Biochemist: What is the starting design, and how does it sit on the target?

The target is a glutaredoxin from Actinomycetes: MHEVTVMTREGCHACADAISDVRRICAELGVSWSEQDVDADPELRAEYGDRIPVFLIDGVEHGYWKIEEDRFRRALAR

The binder is a 120-residue nanobody: QVQLVETGGGLVQAGGSLRLSCAASGNISSIDDMGWFRQAPGKQRELVAAILPGGDIYYADSVKGRFTISRDNTKGSVYLQMNSLKPEDTAVYYCAAVLELDDYRPALYWGRGTQVTVSS

Folding the sequences together gives this model.
């Protein structure tokens, strides 16, 4: 079973939209997910902060910015 | 690998328009998502607009109705039409592209940026 992480920042509207999609799809599939504020950790800010939102599946970057639903579902089905 | 080159930036009065272009060279057949970011002095780089290969589009709330993103998948180009510009749109604008490389990981590439300055 996969685990999804969304790298976000406070006040990021794209992040709010992405979280809405991730929450819905992960609930439908029974997949665990979490949100991680990149500004809470200097290493996360350095790693991800200039390209948020970032979607990770099992700790590996899957995509950015906007969920493409079919692509995301296929990645989680593997 | 791709290289991205932005053009079309410049100085414009508030209420004016600019059209940014981003040309890709290299492995353009592997480009998936494309987008525009901007960064004003002392501020964080922020997503302005993104466009997926199938045409799905995201716009930041601050630019909705004023900016239009489009792409030409054959050329590997992405465009940003910016209308009704405001001084708060002043920033360096960066083109970004995501490639699906061999064997399961995306690669994110950036252009060098182009300055947009909107005077009141």
């Amino acid at each position: 079973m996969h685990e999804v992480t969304v790298m976000t920042r406070e006040g990021c509207h794209a992040c709010a939209d992405a979280i809405s999609d991730v929450r819905r799809i992960c609930a439908e599939l029974g997949v665990s997910w979490s949100e991680q504020d990149v500004d809470a950790d200097p290493e996360l800010r350095a790693e991800y902060g200039d390209r948020i939102p970032v979607f990770l599946i099992d700790g590996v970057e899957h995509g950015y910015w906007k969920i493409e639903e079919d692509r995301f579902r296929r990645a989680l089905a593997r | 690998q791709v290289q991205l080159v932005e053009t079309g930036g410049g100085l414009v009065q508030a209420g004016g328009s600019l059209r940014l272009s981003c040309a890709a060279s290299g492995n353009i057949s592997s480009i998936d998502d494309m987008g525009w970011f901007r960064q004003a002095p002392g501020k964080q780089r922020e997503l302005v607009a993104a466009i997926l290969p199938g045409g799905d589009i995201y716009y930041a709330d601050s630019v909705k109705g004023r900016f239009t993103i489009s792409r030409d998948n054959t050329k590997g180009s992405v465009y940003l039409q910016m209308n009704s510009l405001k001084p708060e749109d002043t920033a360096v604008y960066y083109c970004a592209a995501v490639l699906e490389l061999d064997d399961y990981r995306p690669a994110l590439y950036w252009g060098r940026g182009t300055q947009v300055t909107v005077s009141s």

Structural biologist: All structures and outcomes here are computed, not measured, with effects on binding inferred from modelled complexes and how their interfaces score. Numbering runs sequentially along each chain, without an antibody scheme.

The binder's D33, F37, L47, A96, V98 and L108 gather around the target's loop residue W65. CDR3 lies against the target's strand residues E61, H62 and Y64, while CDR2 reaches its K66, E68 and A14. The binder's D33 also forms a salt bridge with the target's R71.

Biochemist: How does D32E+Y58H+P106L fare, with a swap in each CDR?

Structural biologist: It scores far below the starting design, our baseline. Originally, the binder's D32 grazes the target's R71, Y58 packs against the target's A14 and hydrogen-bonds to its backbone, and P106 rests on the target's E61, H62 and Y64. The mutant has no reliable binding pose, and the three swaps cannot be judged separately.

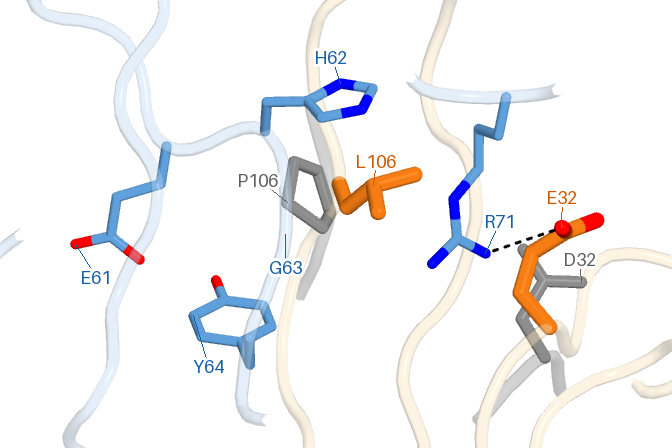
P106L and D32E with target E61, H62, Y64 and R71, showing old side chains in gray, new ones in orange and target residues in blue. These views use one predicted model apiece and draw its polar contacts as dashes; only those that persist from model to model count as bonds in the text.

Biochemist: What about A107S, in CDR3?

Structural biologist: It scores level with the baseline and is not kept. Neither alanine nor serine makes a lasting contact with the target, so the added hydroxyl presumably has little to gain or disturb.

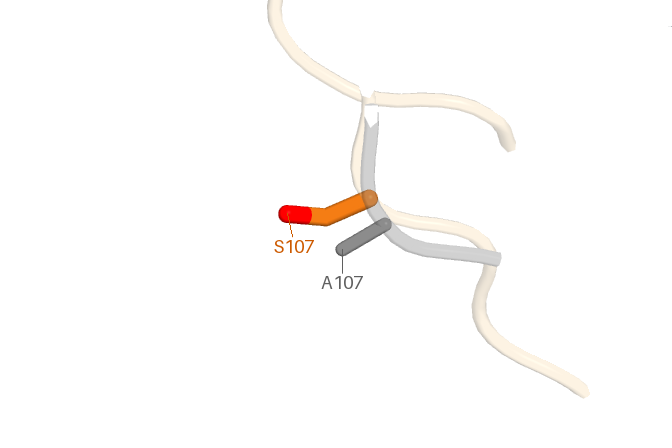
A107S, with no target residue near enough to be drawn.

Biochemist: And A96E, at the base of that loop?

Structural biologist: That is expected to reduce affinity sharply. The binder's A96 packs against the target's W65, and with glutamate the model cannot settle on a complex. A longer, charged side chain probably fits badly in the nonpolar surroundings of that indole ring.

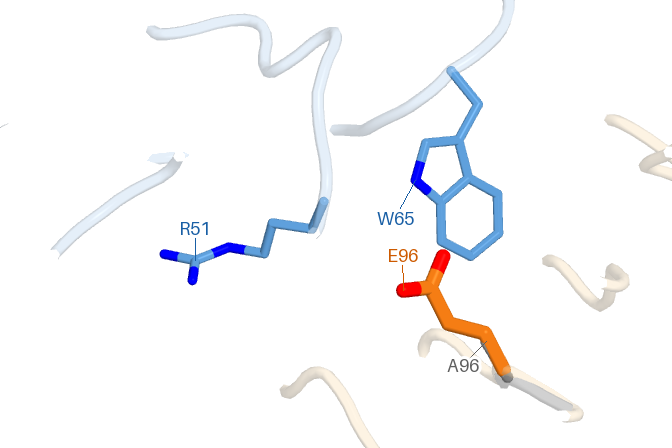
A96E laid onto the earlier design's pose, with target R51 and W65.

Biochemist: What does L108K do, near the other end of CDR3?

Structural biologist: It is computed to be highly unfavorable. The binder's L108 nestles against the target's R51, Y64 and W65, whereas lysine yields no dependable pose. It likely brings a positive charge too near that arginine while giving up a branched, hydrophobic contact with the rings.

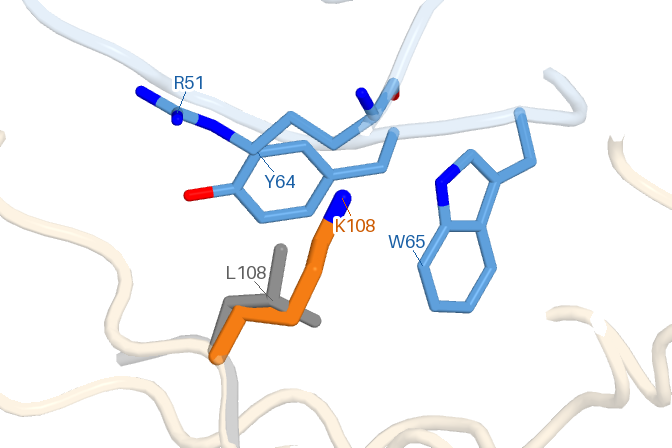
L108K laid onto the earlier design's pose, with target R51, Y64 and W65.

Biochemist: How about D33W, in CDR1?

Structural biologist: This mutant falls far below the baseline. The binder's aspartate touches the target's W65 and pairs with its R71. Tryptophan cannot form that salt bridge and may be too bulky, although without a credible pose either explanation is tentative.

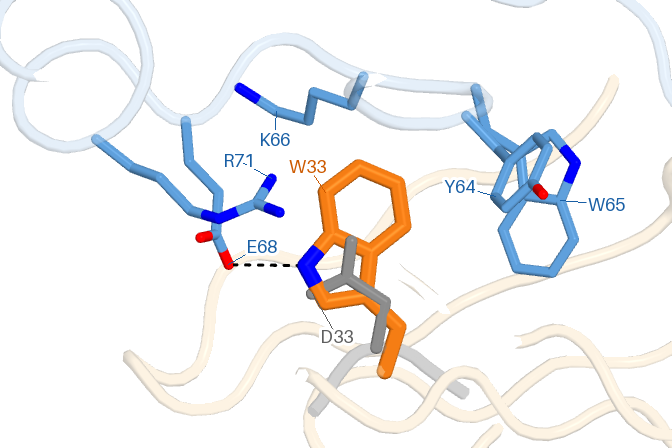
D33W with target Y64, W65, K66, E68 and R71.

Biochemist: What happens with P106A, in CDR3?

Structural biologist: It is expected to enhance affinity, and becomes the baseline. Where proline only packed against the target's strand, A106 makes a backbone-to-backbone hydrogen bond with the target's E61 and another through its backbone to the target's Y64. Removing the proline ring frees an amide NH and relaxes the chain, which plausibly lets it pair with the strand edge.

Elsewhere, the binder's D33 loses its salt bridge to the target's R71, and the binder's E100 now packs against that arginine. Both acids end up near the target's E68, a like charge.

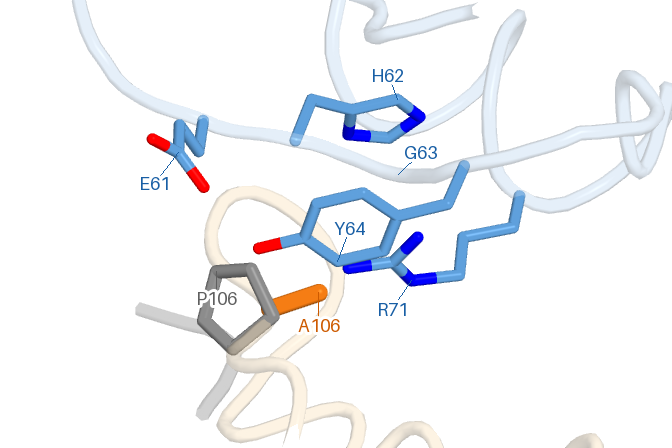
P106A with target E61, H62, G63, Y64 and R71.

Biochemist: On that baseline, what does Y104L do in the middle of CDR3?

Structural biologist: A large reduction in affinity is expected. The binder's Y104 packs on the target's I57 and V60, and hydrogen-bonds to its D58 and the backbone of I57. Leucine retains the I57 packing and a main-chain bond to the target's H62, but loses the rest, suggesting that the ring and hydroxyl matter. Farther away, the binder's Q44 gains a bond to the target's R9, while the binder's D61 lets go of the target's H13.

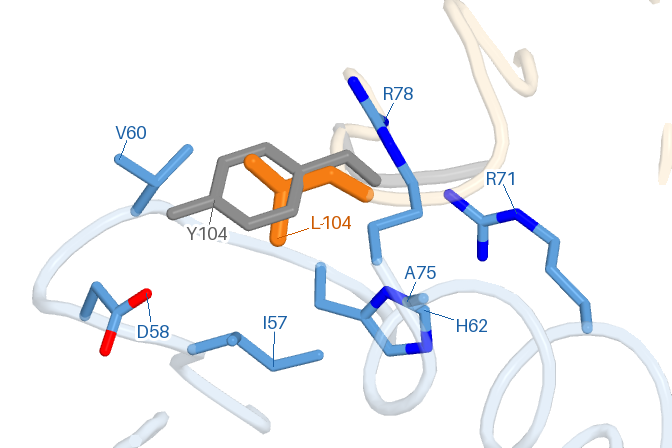
Y104L with target I57, D58, V60 and H62.

Biochemist: And D102Y+R105S+A106I, all in CDR3?

Structural biologist: The combination is computed to be strongly unfavorable. In the baseline, the backbones of the binder's D102 and R105 hydrogen-bond to the target's R71, R105 leans on the target's V60, and A106 pairs with the strand. No trustworthy pose remains. That network may be disrupted, but this mutant cannot tell us by which swap.

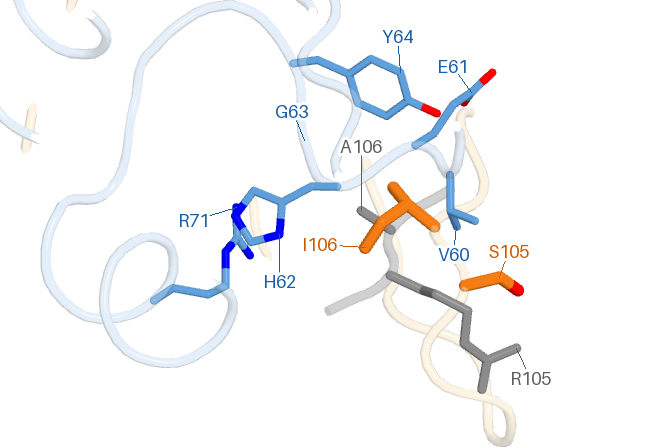
A106I and R105S with target V60, E61, H62, Y64 and R71.

Biochemist: How does G35I+L52F+R105I compare, spanning the three CDRs?

Structural biologist: It scores well below the baseline, by a large margin. Beforehand, the binder's G35 just brushes the target's W65, L52 packs on the target's E68, and R105 engages the target's V60 and R71. Afterwards the placement is uncertain. Isoleucine might crowd the space that glycine leaves for W65, but no swap is isolated.

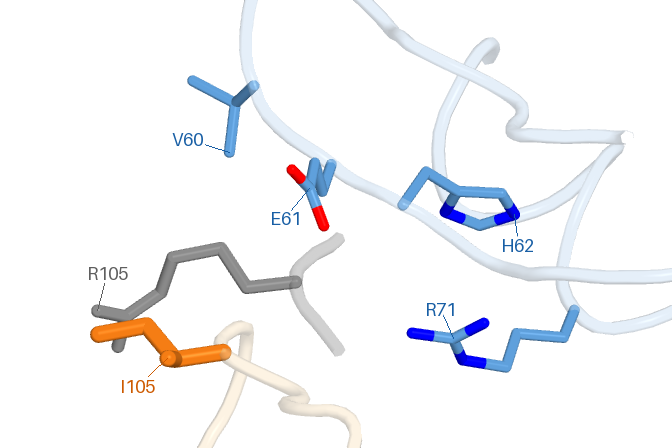
R105I laid onto the earlier design's pose, with target V60, E61, H62 and R71.

Biochemist: What about G35D+A96L+A106V, in CDR1 and CDR3?

Structural biologist: Affinity is expected to drop steeply, and no convincing complex emerges. The binder's G35 and A96 border the target's W65, and A106 bonds to the target's E61 and Y64. All three small residues grow, and one gains a charge, so crowding or charge burial is plausible without implicating any one position.

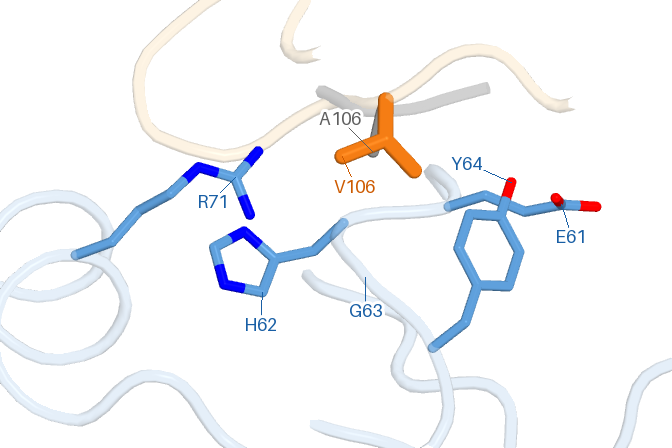
A106V laid onto the earlier design's pose, with target E61, H62, Y64 and R71.

Biochemist: What does E100D do, in CDR3?

Structural biologist: It is computed to be very unfavorable, despite keeping the charge. The binder's E100 packs against the target's R71 and forms a salt bridge with it, close to the target's E68. Aspartate gives no reliable pose. Being one carbon shorter, it may reach the arginine poorly while still being repelled by E68.

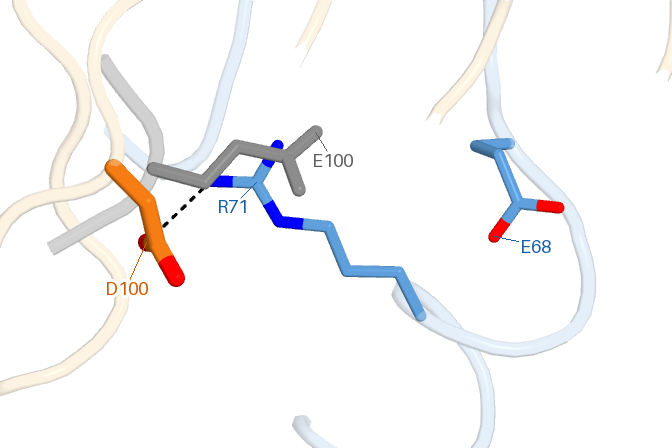
E100D with target E68 and R71.

Biochemist: And L108I, in the same loop?

Structural biologist: Expected affinity is essentially unchanged, so the baseline stays. Isoleucine touches the target's R51, Y64 and W65 just as leucine does, and the binder's Q44 picks up a hydrogen bond to the target's R9. Set beside the lysine mutant, this suggests that hydrophobic character matters more here than exact branching.

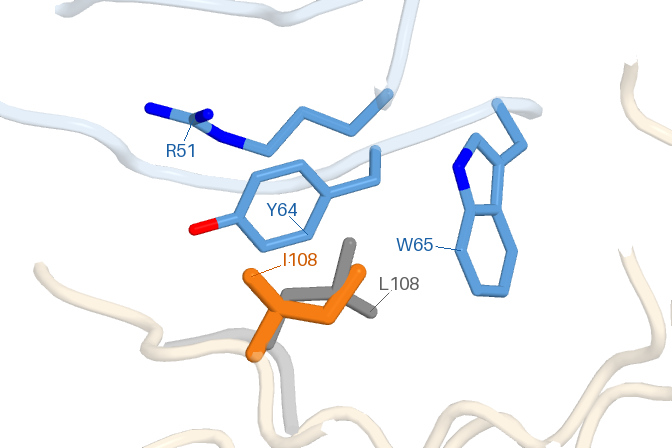
L108I with target R51, Y64 and W65.

Biochemist: How does D102Y fare by itself?

Structural biologist: It lands far below the baseline. The binder's D102 bonds through its backbone to the target's R71, whereas tyrosine holds no stable contact. Next door, the binder's D103 loses its backbone bonds to the target's H62 and R71 and gains a salt bridge to the target's R78. The aspartate may help shape the loop, which would explain why a side-chain swap costs main-chain contacts.

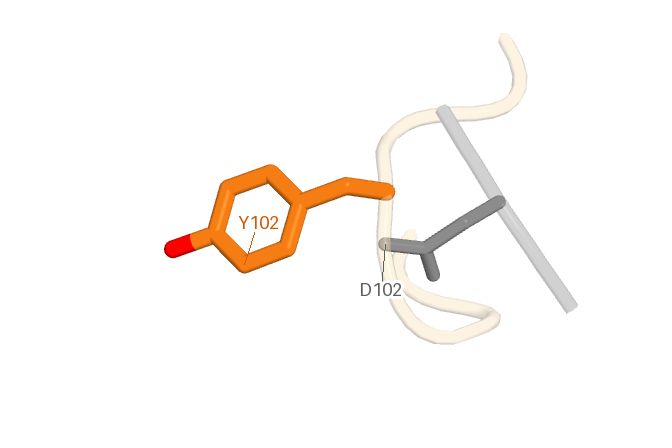
D102Y, with no target residue near enough to be drawn.

Biochemist: And L52F by itself, in CDR2?

Structural biologist: This swap is computed to be favorable and joins P106A in the baseline. Leucine packed against the target's E68, while phenylalanine lies against its W65 and K66. The broad ring probably suits both the indole and the lysine's hydrocarbon stem. The binder's D56 also gains a salt bridge to the target's K66, and the binder's W110 meets the target's D50. The earlier triple containing L52F therefore probably suffered from its other swaps.

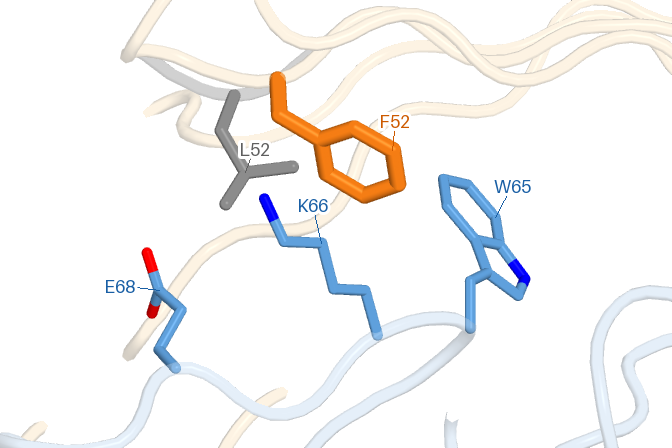
L52F with target W65, K66 and E68.

Biochemist: What does E100H do on this baseline?

Structural biologist: It scores about the same and is not carried forward. Histidine still packs on the target's R71, shedding both the salt bridge and the like charge near the target's E68, which may cancel out. The binder's F52 adds contact with E68, while its W110 leaves the target's D50. Given the aspartate result, reaching R71 seems to matter more than being acidic.

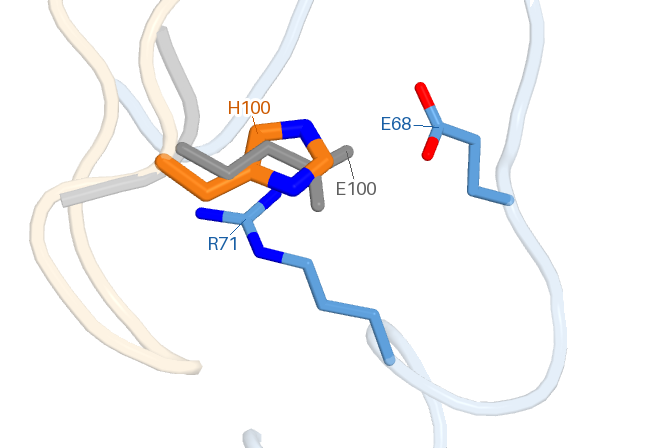
E100H with target E68 and R71.

Biochemist: How about Y104I, in CDR3?

Structural biologist: It is expected to reduce affinity greatly. Isoleucine keeps the main-chain bond to the target's H62 and touches its A75, but gives up tyrosine's packing on the target's I57 and V60 and the bond to the I57 backbone. As with leucine, hydrophobicity alone apparently cannot replace a long ring with a polar tip.

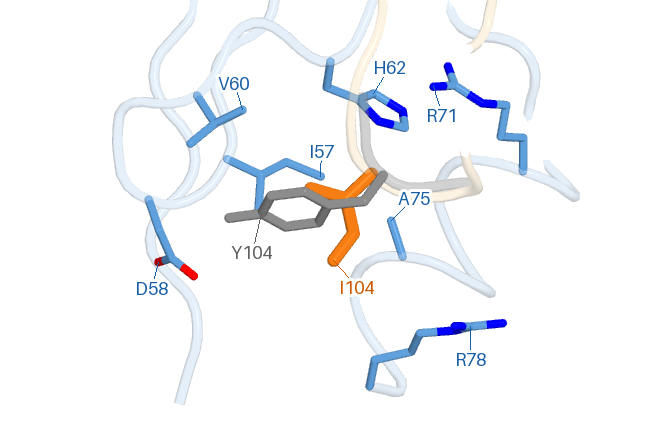
Y104I with target I57, V60, H62 and A75.

Biochemist: And Y58Q+E100D+A106M, across CDR2 and CDR3?

Structural biologist: That mutant scores far below the baseline. The binder's Y58 had rested on the target's A14, E100 on the target's R71, and A106 along the strand, but now the complex is poorly defined. E100D was very unfavorable alone and could be enough, so we learn little about the other two.

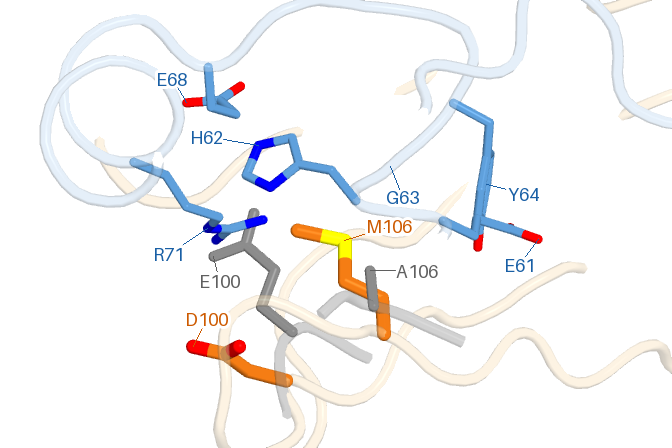
A106M and E100D with target E61, H62, Y64, E68 and R71.

Biochemist: What about D103H, in CDR3?

Structural biologist: The swap is computed to be markedly unfavorable. The binder's D103 forms a salt bridge with the target's R74 and backbone bonds to its H62 and R71. Histidine loses these and merely packs on the target's R78. This arginine-rich surface appears to favor an acid, which may also hold the loop in place.

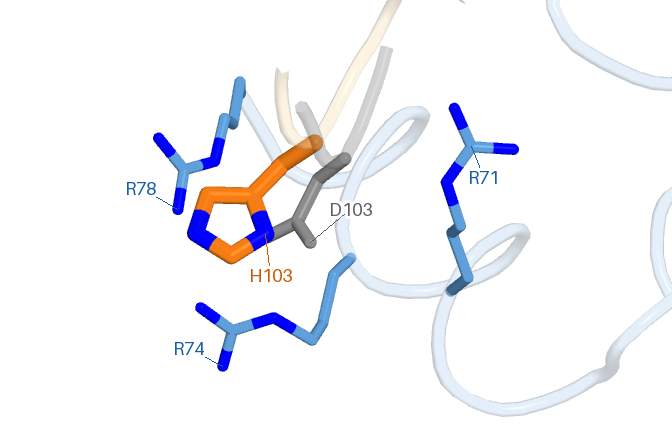
D103H with target R71, R74 and R78.

Biochemist: How does D33N+P53S+L108I fare, with a swap in each CDR?

Structural biologist: It scores above the baseline and replaces it. The binder's D33 packed on the target's W65 but sat near the like-charged E68. N33 instead hydrogen-bonds to E68, as an amide can. The binder's S53 only skims E68, as proline did, and I108 keeps leucine's contacts. The binder's F52 and D56 add packing on the target's E68 and K66, respectively, while its R45 leaves the target's D50 and its D103 loses the bond to the target's R71.

Trading repulsion for a hydrogen bond is an attractive explanation, especially as L108I alone was neutral, but neither D33N nor P53S is isolated.

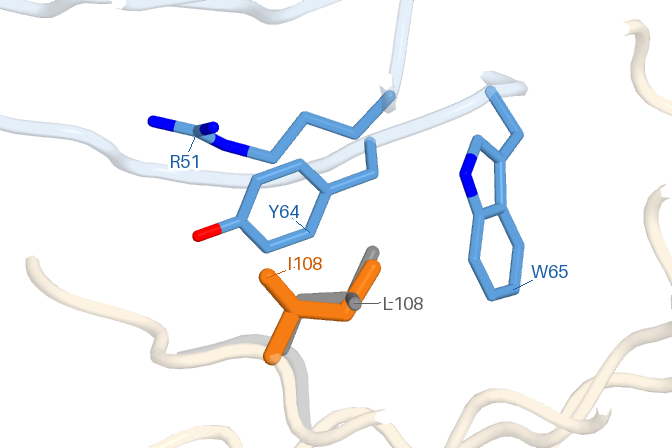
L108I with target R51, Y64 and W65.

Biochemist: Which design is best overall?

Structural biologist: The one carrying D33N+L52F+P53S+P106A+L108I, which scores far above the start and has a confidently predicted interface.

Its sequence is: QVQLVETGGGLVQAGGSLRLSCAASGNISSIDNMGWFRQAPGKQRELVAAIFSGGDIYYADSVKGRFTISRDNTKGSVYLQMNSLKPEDTAVYYCAAVLELDDYRAAIYWGRGTQVTVSS

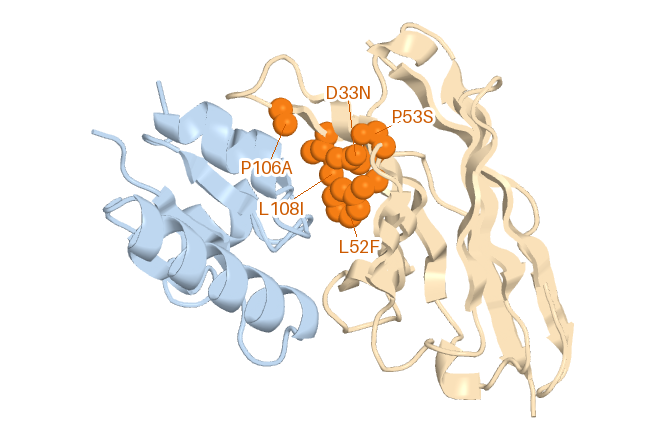
The whole final complex, with the target in pale blue, the binder in pale orange and side chains that differ from the start as orange spheres.

Biochemist: So what does this target want from a binder?

Structural biologist: The predictions favor a nonpolar cradle for the target's W65, including the binder's F37, L47 and V98, a small A96, phenylalanine at 52, and leucine or isoleucine at 108. Along the target's strand, they favor alanine over proline at binder position 106, and tyrosine at 104 against the target's I57 and V60. Near the target's R71 and R74, they favor aspartates at binder positions 102 and 103, with glutamate or histidine at 100. Asparagine at binder position 33 appears to suit the target's E68, though that evidence comes from combined swaps.

They disfavor glutamate at 96, lysine at 108, tryptophan at 33, aspartate at 100, tyrosine at 102, histidine at 103, and leucine or isoleucine at 104. Larger residues at 35 and 106 appear only in unfavorable combinations, so they remain suspect without being individually ruled out.